Mutations in a nanobody against a Bacillota LysM domain-containing protein

The target is a LysM domain-containing protein from Bacillota, possibly a single domain of it: MGGVTDGFDYVTQEGDTFDMLALDAYNDEFRAEEIIRANPRYAGVVIFDAGVALRIPYLETAAPETLPPWKR

The starting nanobody, numbered sequentially along its chain, is: QVQLVESGGGSAQPGGSLRLSCAVSGSISGLTRRGWFRQAPGKQRELVARITRRFSLENYADSVKGRFTISRDNGWNTVYLQSNSLKPEDSAVYYCNVKFYDYSTGSYEDYWGQGTQVTVSS

Computed backbone of the complex, before any changes:
Amino acid sequence: MGGVTDGFDYVTQEGDTFDMLALDAYNDEFRAEEIIRANPRYAGVVIFDAGVALRIPYLETAAPETLPPWKR
Amino acid sequence: QVQLVESGGGSAQPGGSLRLSCAVSGSISGLTRRGWFRQAPGKQRELVARITRRFSLENYADSVKGRFTISRDNGWNTVYLQSNSLKPEDSAVYYCNVKFYDYSTGSYEDYWGQGTQVTVSS
Repeated sequence: MGGVTDGFDYVTQEGDTFDMLALDAYNDEFRAEEIIRANPRYAGVVIFDAGVALRIPYLETAAPETLPPWKR
Repeated sequence: QVQLVESGGGSAQPGGSLRLSCAVSGSISGLTRRGWFRQAPGKQRELVARITRRFSLENYADSVKGRFTISRDNGWNTVYLQSNSLKPEDSAVYYCNVKFYDYSTGSYEDYWGQGTQVTVSS
């Protein structure tokens, strides 16, 4: 995952964590590093406040629920 | 502390519909998913439908796709299962589920309702 070119935007809710987002996006909380890598300016955040804009990358081998909207 | 109250079960004819509801009490802080599971006599509890909080992604058992729809209110306090085109094989006790992230331990916890019976005549 070089740049953040393919994925979707998400605005955090109060209490979000990278592993919760990975569980929702990829059905695998252990892939949180994919989201962290796409948002390096926030890599130090443990628990998000509401309102932080993140890029959630699509993964080539991700579960169907993470497919781009135009392929659903 | 977390209590789940299910409603909407009962009897239906084949091809009929039922709408199940499940309200969660208490704080929804850490809530990650809501779901419906079911268990028929002599069978294992199986996933019916699930919706994730952050991205509203829905997942359905193959046996109910196109017939059942999961939804929730804006506040995530109540989850619904609209069960259309019911078949006798849909007869089971239906359980609602909520998954929470526990910020103090860093682990997930599942909570379950007491179950509501759905019976579709054969």

All structures and effects of mutations are inferred by computation, not measured.

The first candidate carries R54->Y/Y108->H. Binder R54 forms a salt bridge with target D16 and lies against Y10, L21 and D24, while binder Y108 hydrogen-bonds to target D19 and touches L23. On this prediction, the pair would weaken binding. No reliable pose emerges, and the two effects cannot be separated.

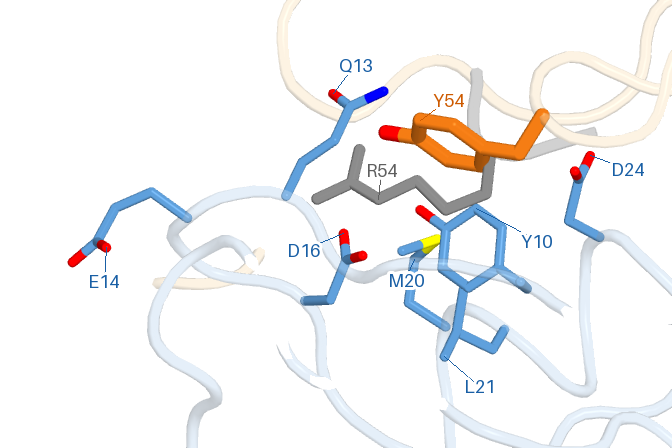
R54->Y, with the old side chain gray, the new one orange and target residues, including Y10, D16 and D24, blue. Each close-up shows one of several predicted models, with close polar atoms joined by dashes; some don't hold up in repeat predictions, and the text doesn't count them.

R53->M replaces a CDR2 arginine that grazes target Q13 and D24. In the computed complex, it neither helps nor hurts binding and is not kept. The M53 backbone hydrogen-bonds to target D24 and binder L57 meets target A25, but the arginine side chain probably contributes little.

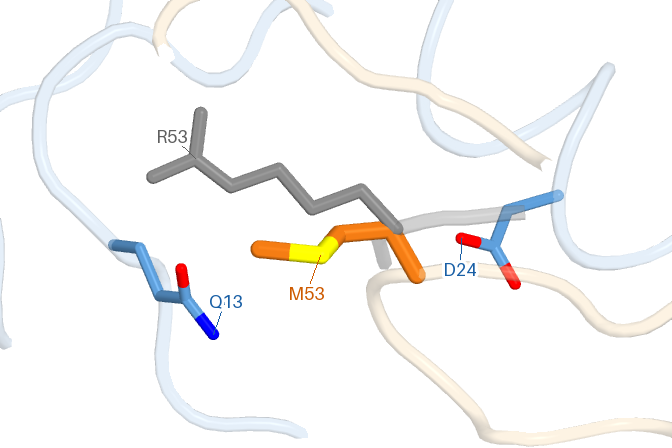
R53->M beside target Q13 and D24.

Y103->T alters a CDR3 tyrosine that rests on target G15, M20 and I47 and hydrogen-bonds to the G15 backbone. If tested, it should come out behind the parent. Its pose is uncertain, plausibly because threonine is too short to span this patch.

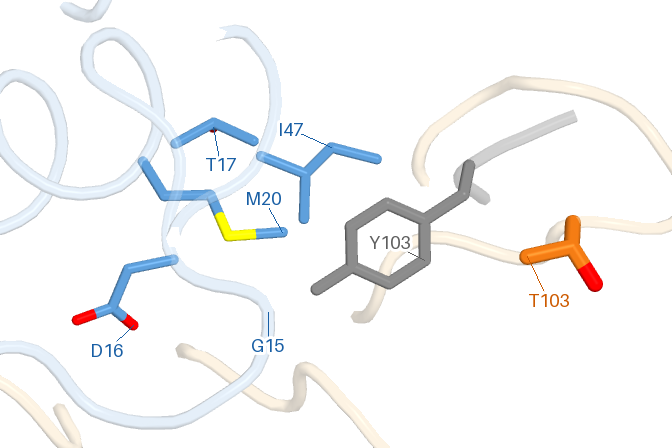
Y103->T, overlaid on the parent's pose, near target G15, M20 and I47.

L57->V shortens a CDR2 residue in marginal contact with target D24. With it, the predicted association seems to hold, and the parent stays. Valine is just as peripheral, which may explain the indifference.

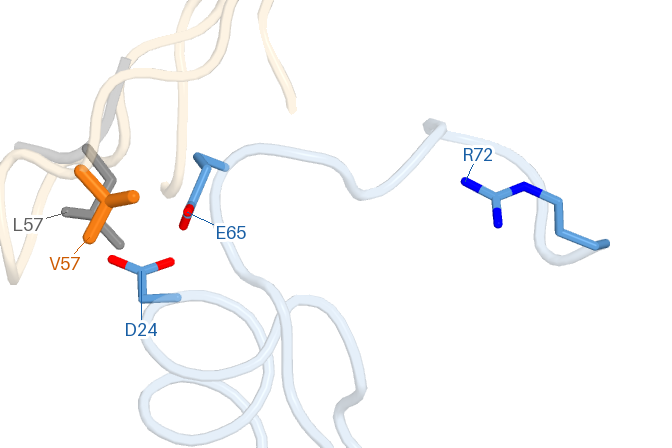
L57->V with target D24, E65 and R72.

F55->S/Y103->G removes both the Y103 ring and a CDR2 ring lodged among target F8, Y10, L21, D24, A25 and I56. This candidate is expected to bind less avidly than the parent. It cannot be placed with confidence, probably because so much nonpolar contact is removed.

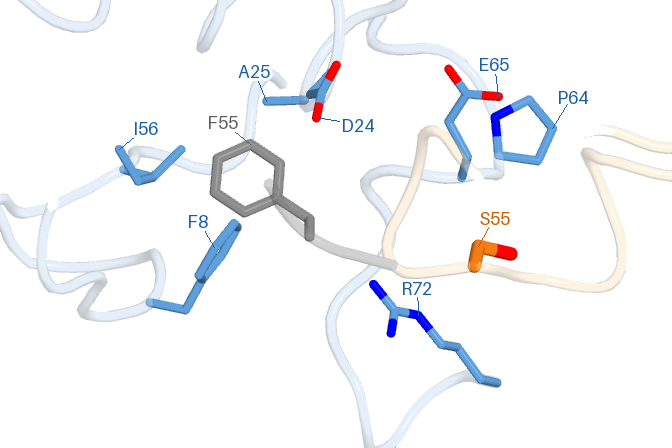
F55->S, overlaid on the parent's pose, near target F8, A25 and I56.

Y108->F removes the hydroxyl from the CDR3 residue that hydrogen-bonds to target D19 and touches L23. The prediction is improved binding, and this candidate becomes the parent. F108 lies against target D19, M20, L23 and E29. Binder Y101 and Y103 gain contact with target T17, while binder F55 loses target L21 and I56. Without the hydroxyl, the ring may settle more fully against the target helix.

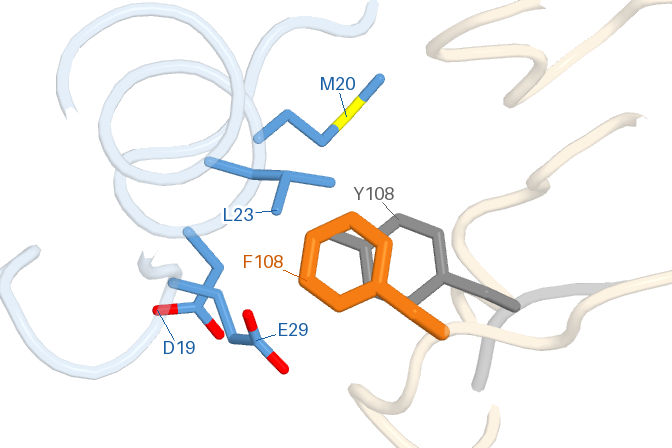
Y108->F beside target D19, M20, L23 and E29.

L31->P/Y101->I changes a CDR1 leucine with no consistent contact and a CDR3 tyrosine resting on target T17 and M20. As modelled, these mutations would make binding weaker. I101 keeps only M20, which P31 merely brushes, and binder R33 and R54 lose polar bonds to target D24. Either the missing ring or a proline-constrained loop could be responsible.

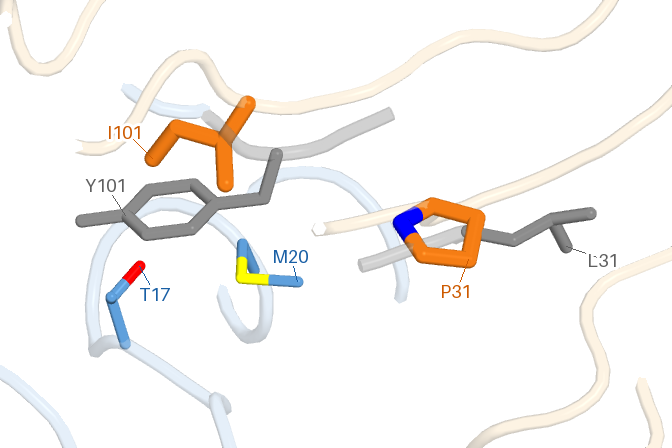
L31->P/Y101->I near target T17 and M20, with the parent overlaid on the new pose.

R54->Y, now alone, replaces the arginine that pairs with target D16 and touches L21 and D24. It neither helps nor hurts predicted binding and is not retained. Y54 hydrogen-bonds to target D16 and adds contact with Y10 and M20, perhaps offsetting the lost charge. This casts suspicion on Y108->H in the first candidate, although the parents differ.

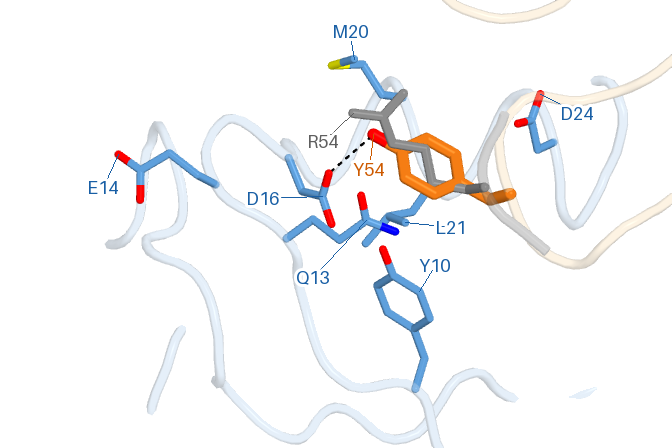
R54->Y among target Y10, D16, M20, L21 and D24.

R33->L replaces a CDR1 arginine that forms a salt bridge with target D24 and hydrogen-bonds to N27 and the L23 backbone. In a test, it would be expected to trail the parent. Leucine still touches L23 but cannot make these polar bonds, the likely cause.

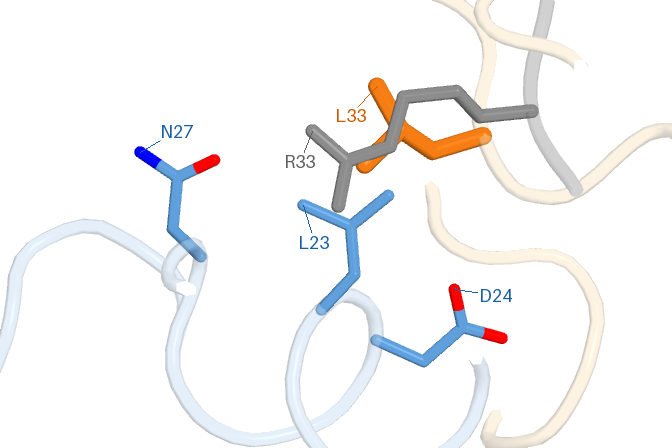
R33->L beside target L23, D24 and N27.

G30->L/F108->Y enlarges a CDR1 glycine that skims target M20 and restores the hydroxyl to the ring on target D19, M20, L23 and E29. The predicted association seems to deteriorate sharply, leaving no dependable pose. Only L30 distinguishes this candidate from the starting nanobody, suggesting that position 30 needs glycine's small size or backbone freedom.

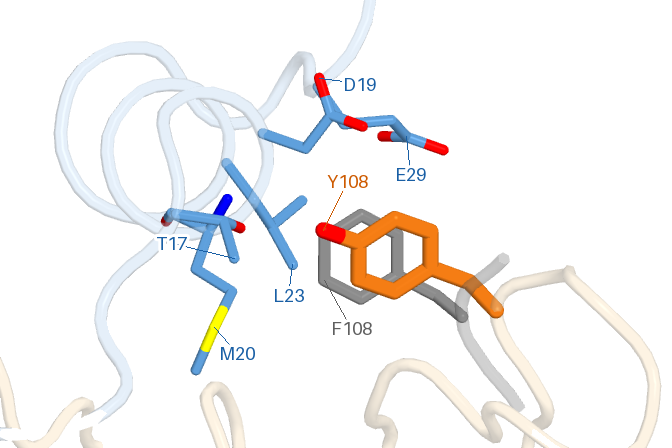
F108->Y, overlaid on the parent's pose, near target D19, M20, L23 and E29.

T32->Y enlarges a CDR1 residue that sits on target M20. This binder is expected to bind far less avidly than the parent. Y32 hydrogen-bonds to target D24 and the M20 and L21 backbones, but binder R33 loses its bonds to target L23 and D24. The bulky ring probably gains its contacts by crowding its neighbor.

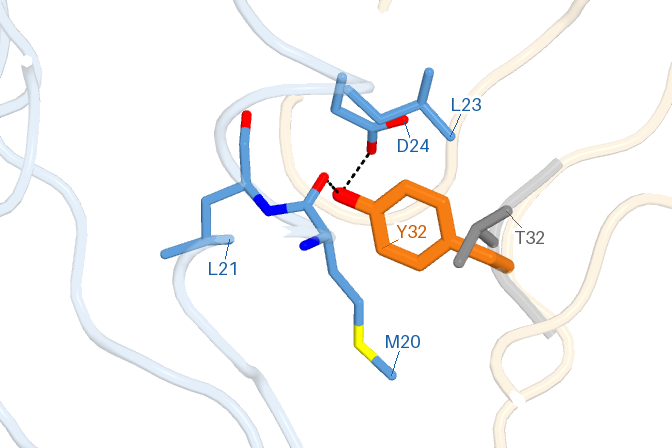
T32->Y among target M20, L21, L23 and D24.

R50->S/F108->K changes a CDR2 arginine that grazes target N27 and the ring on target D19, M20, L23 and E29. The prediction is essentially unchanged binding, so the parent stands. The pose moves, and binder T32 leaves target M20. K108 keeps target L23 and forms a salt bridge with E29, which may compensate for the ring.

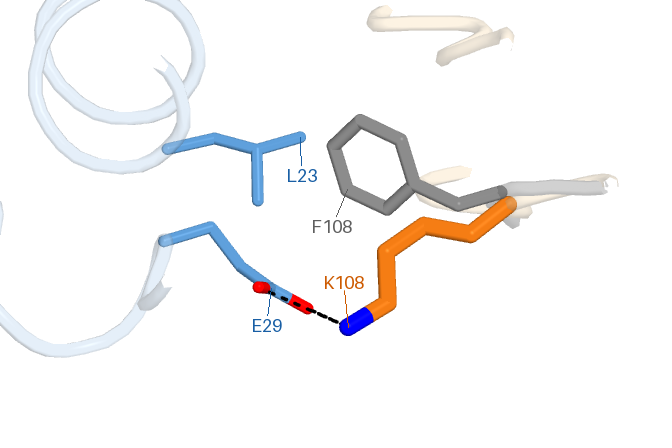
F108->K near target L23 and E29, with the parent overlaid on the new pose.

F55->Y/Y101->P alters the ring on target F8, Y10, D24 and A25 and the ring on target T17 and M20. On this prediction, binding would be much weaker. Y55 hydrogen-bonds to the target L21 backbone and P101 keeps only target M20, while the binder shifts and CDR1 loses contacts with target M20 and L23. A hydroxyl in a nonpolar pocket or a distorted CDR3 could each contribute.

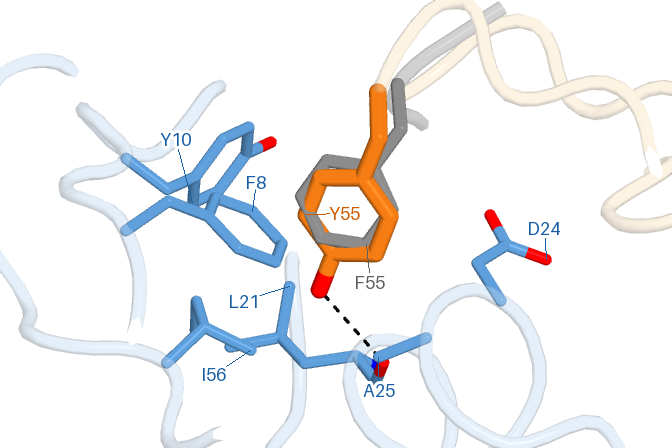
F55->Y among target F8, Y10, L21 and A25.

F55->W puts a larger ring against target F8, Y10, D24 and A25. Computed binding is neither helped nor hurt, and phenylalanine stays. W55 also reaches target L21 and I56, while binder R33 loses its salt bridge to target D24. The pocket apparently accepts extra bulk without rewarding it.

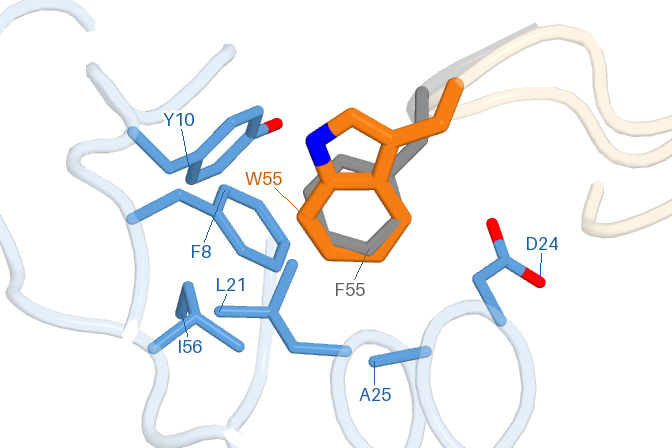
F55->W among target F8, Y10, L21 and I56.

E58->D shortens a CDR2 residue with no persistent target contact. If tested, it should fall behind the parent. D58 makes no lasting contact either, so its own interactions do not explain the result. The effect may be indirect, since binder R33 and R54 lose bonds around target L23 and D24 as binder R50 gains others there.

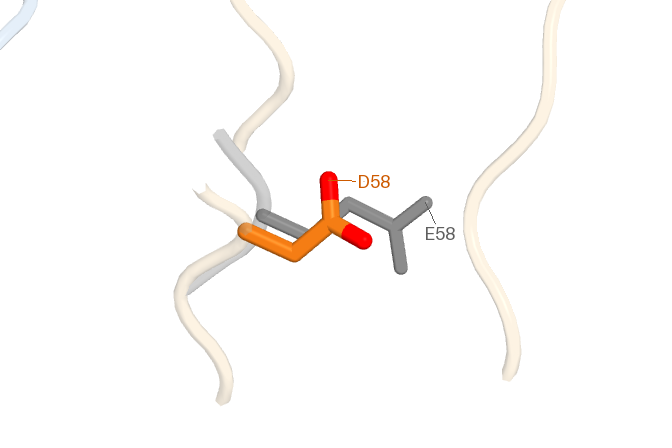
E58->D, with the parent overlaid on the new pose and no target residue close enough to draw.

R54->F/F108->D replaces the arginine paired with target D16 and the ring on target D19, M20, L23 and E29. The modelled association seems to deteriorate greatly, and no pose is reliable. Phenylalanine cannot bond to D16 as arginine and tyrosine do, and aspartate may be repelled by D19 and E29, but neither effect is isolated.

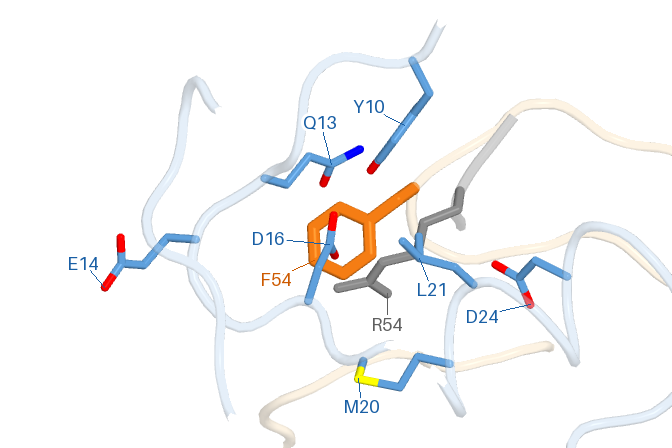
R54->F, overlaid on the parent's pose, near target Y10, D16 and D24.

S29->F/R53->Y changes a CDR1 serine with no stable contact and the arginine that grazes target Q13 and D24. This candidate is expected to bind more avidly than the parent and replaces it. F29 rests on target E14 and G15. Y53 touches and hydrogen-bonds to target Q13, and its backbone bonds to target D24, as do binder T52 and the F55 backbone. The rings plausibly extend the interface onto the target loop, though neither can be credited alone.

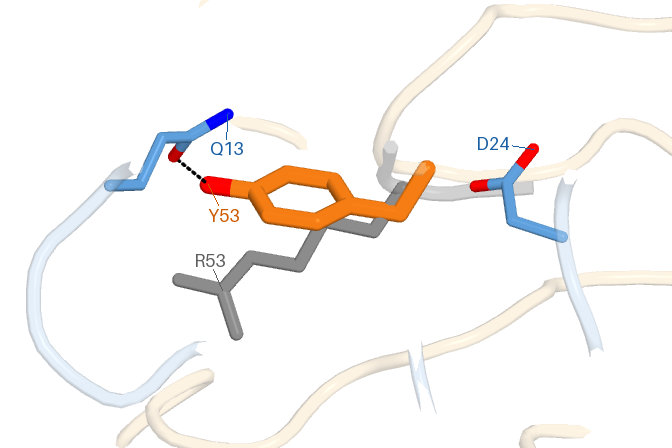
R53->Y beside target Q13 and D24.

S56->G/L57->V trims adjacent CDR2 residues that brush target D24 and, for L57, A25. Predicted binding improves over the parent, and both mutations are kept. G56 remains marginal, but V57 settles on target A25. Binder T52 gains a hydrogen bond to the target D24 backbone and binder N59 one to target N27, while binder R33 loses target L23 and binder Y53 its bond to target Q13. Because L57->V alone is neutral in an earlier parent, glycine may be what lets the loop fit more closely.

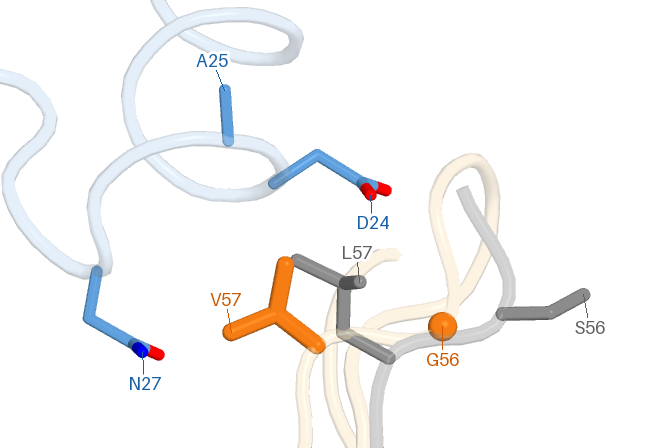
S56->G/L57->V near target D24, A25 and N27.

The best design carries S29->F/R53->Y/S56->G/L57->V/Y108->F, has a confidently modelled interface and is predicted to bind far better than the start: QVQLVESGGGSAQPGGSLRLSCAVSGSIFGLTRRGWFRQAPGKQRELVARITYRFGVENYADSVKGRFTISRDNGWNTVYLQSNSLKPEDSAVYYCNVKFYDYSTGSFEDYWGQGTQVTVSS

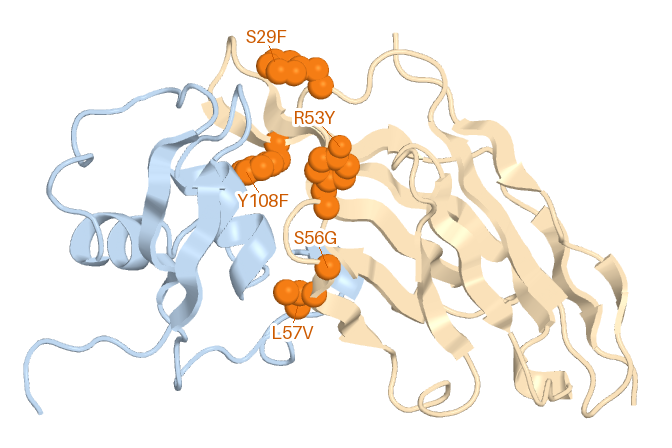
The whole final complex, with the target pale blue, the binder pale orange and the mutated side chains as orange spheres.

The predictions favor a binder that surrounds target D24 with hydrogen bonds, from binder T52 and the backbone of positions 53 to 55, and covers the nearby surface with rings. Binder position 55 suits phenylalanine or tryptophan in the pocket at target F8, Y10 and I56. Binder tyrosines 101 and 103 cover target M20, and position 108 prefers phenylalanine to tyrosine, with lysine tolerated alongside R50->S. Binder position 33 favors arginine, which reaches target N27, and position 54 a hydrogen-bond donor for target D16. Aromatics at binder positions 29 and 53 help as a pair, as does G56 with V57.

The predictions disfavor bulk at binder positions 30 and 32, leucine at 33, a small residue at 103 and aspartate at 58. Prolines at 31 and 101, serine or tyrosine at 55, phenylalanine at 54, and histidine or aspartate at 108 are also suspect, although each appears only with another mutation.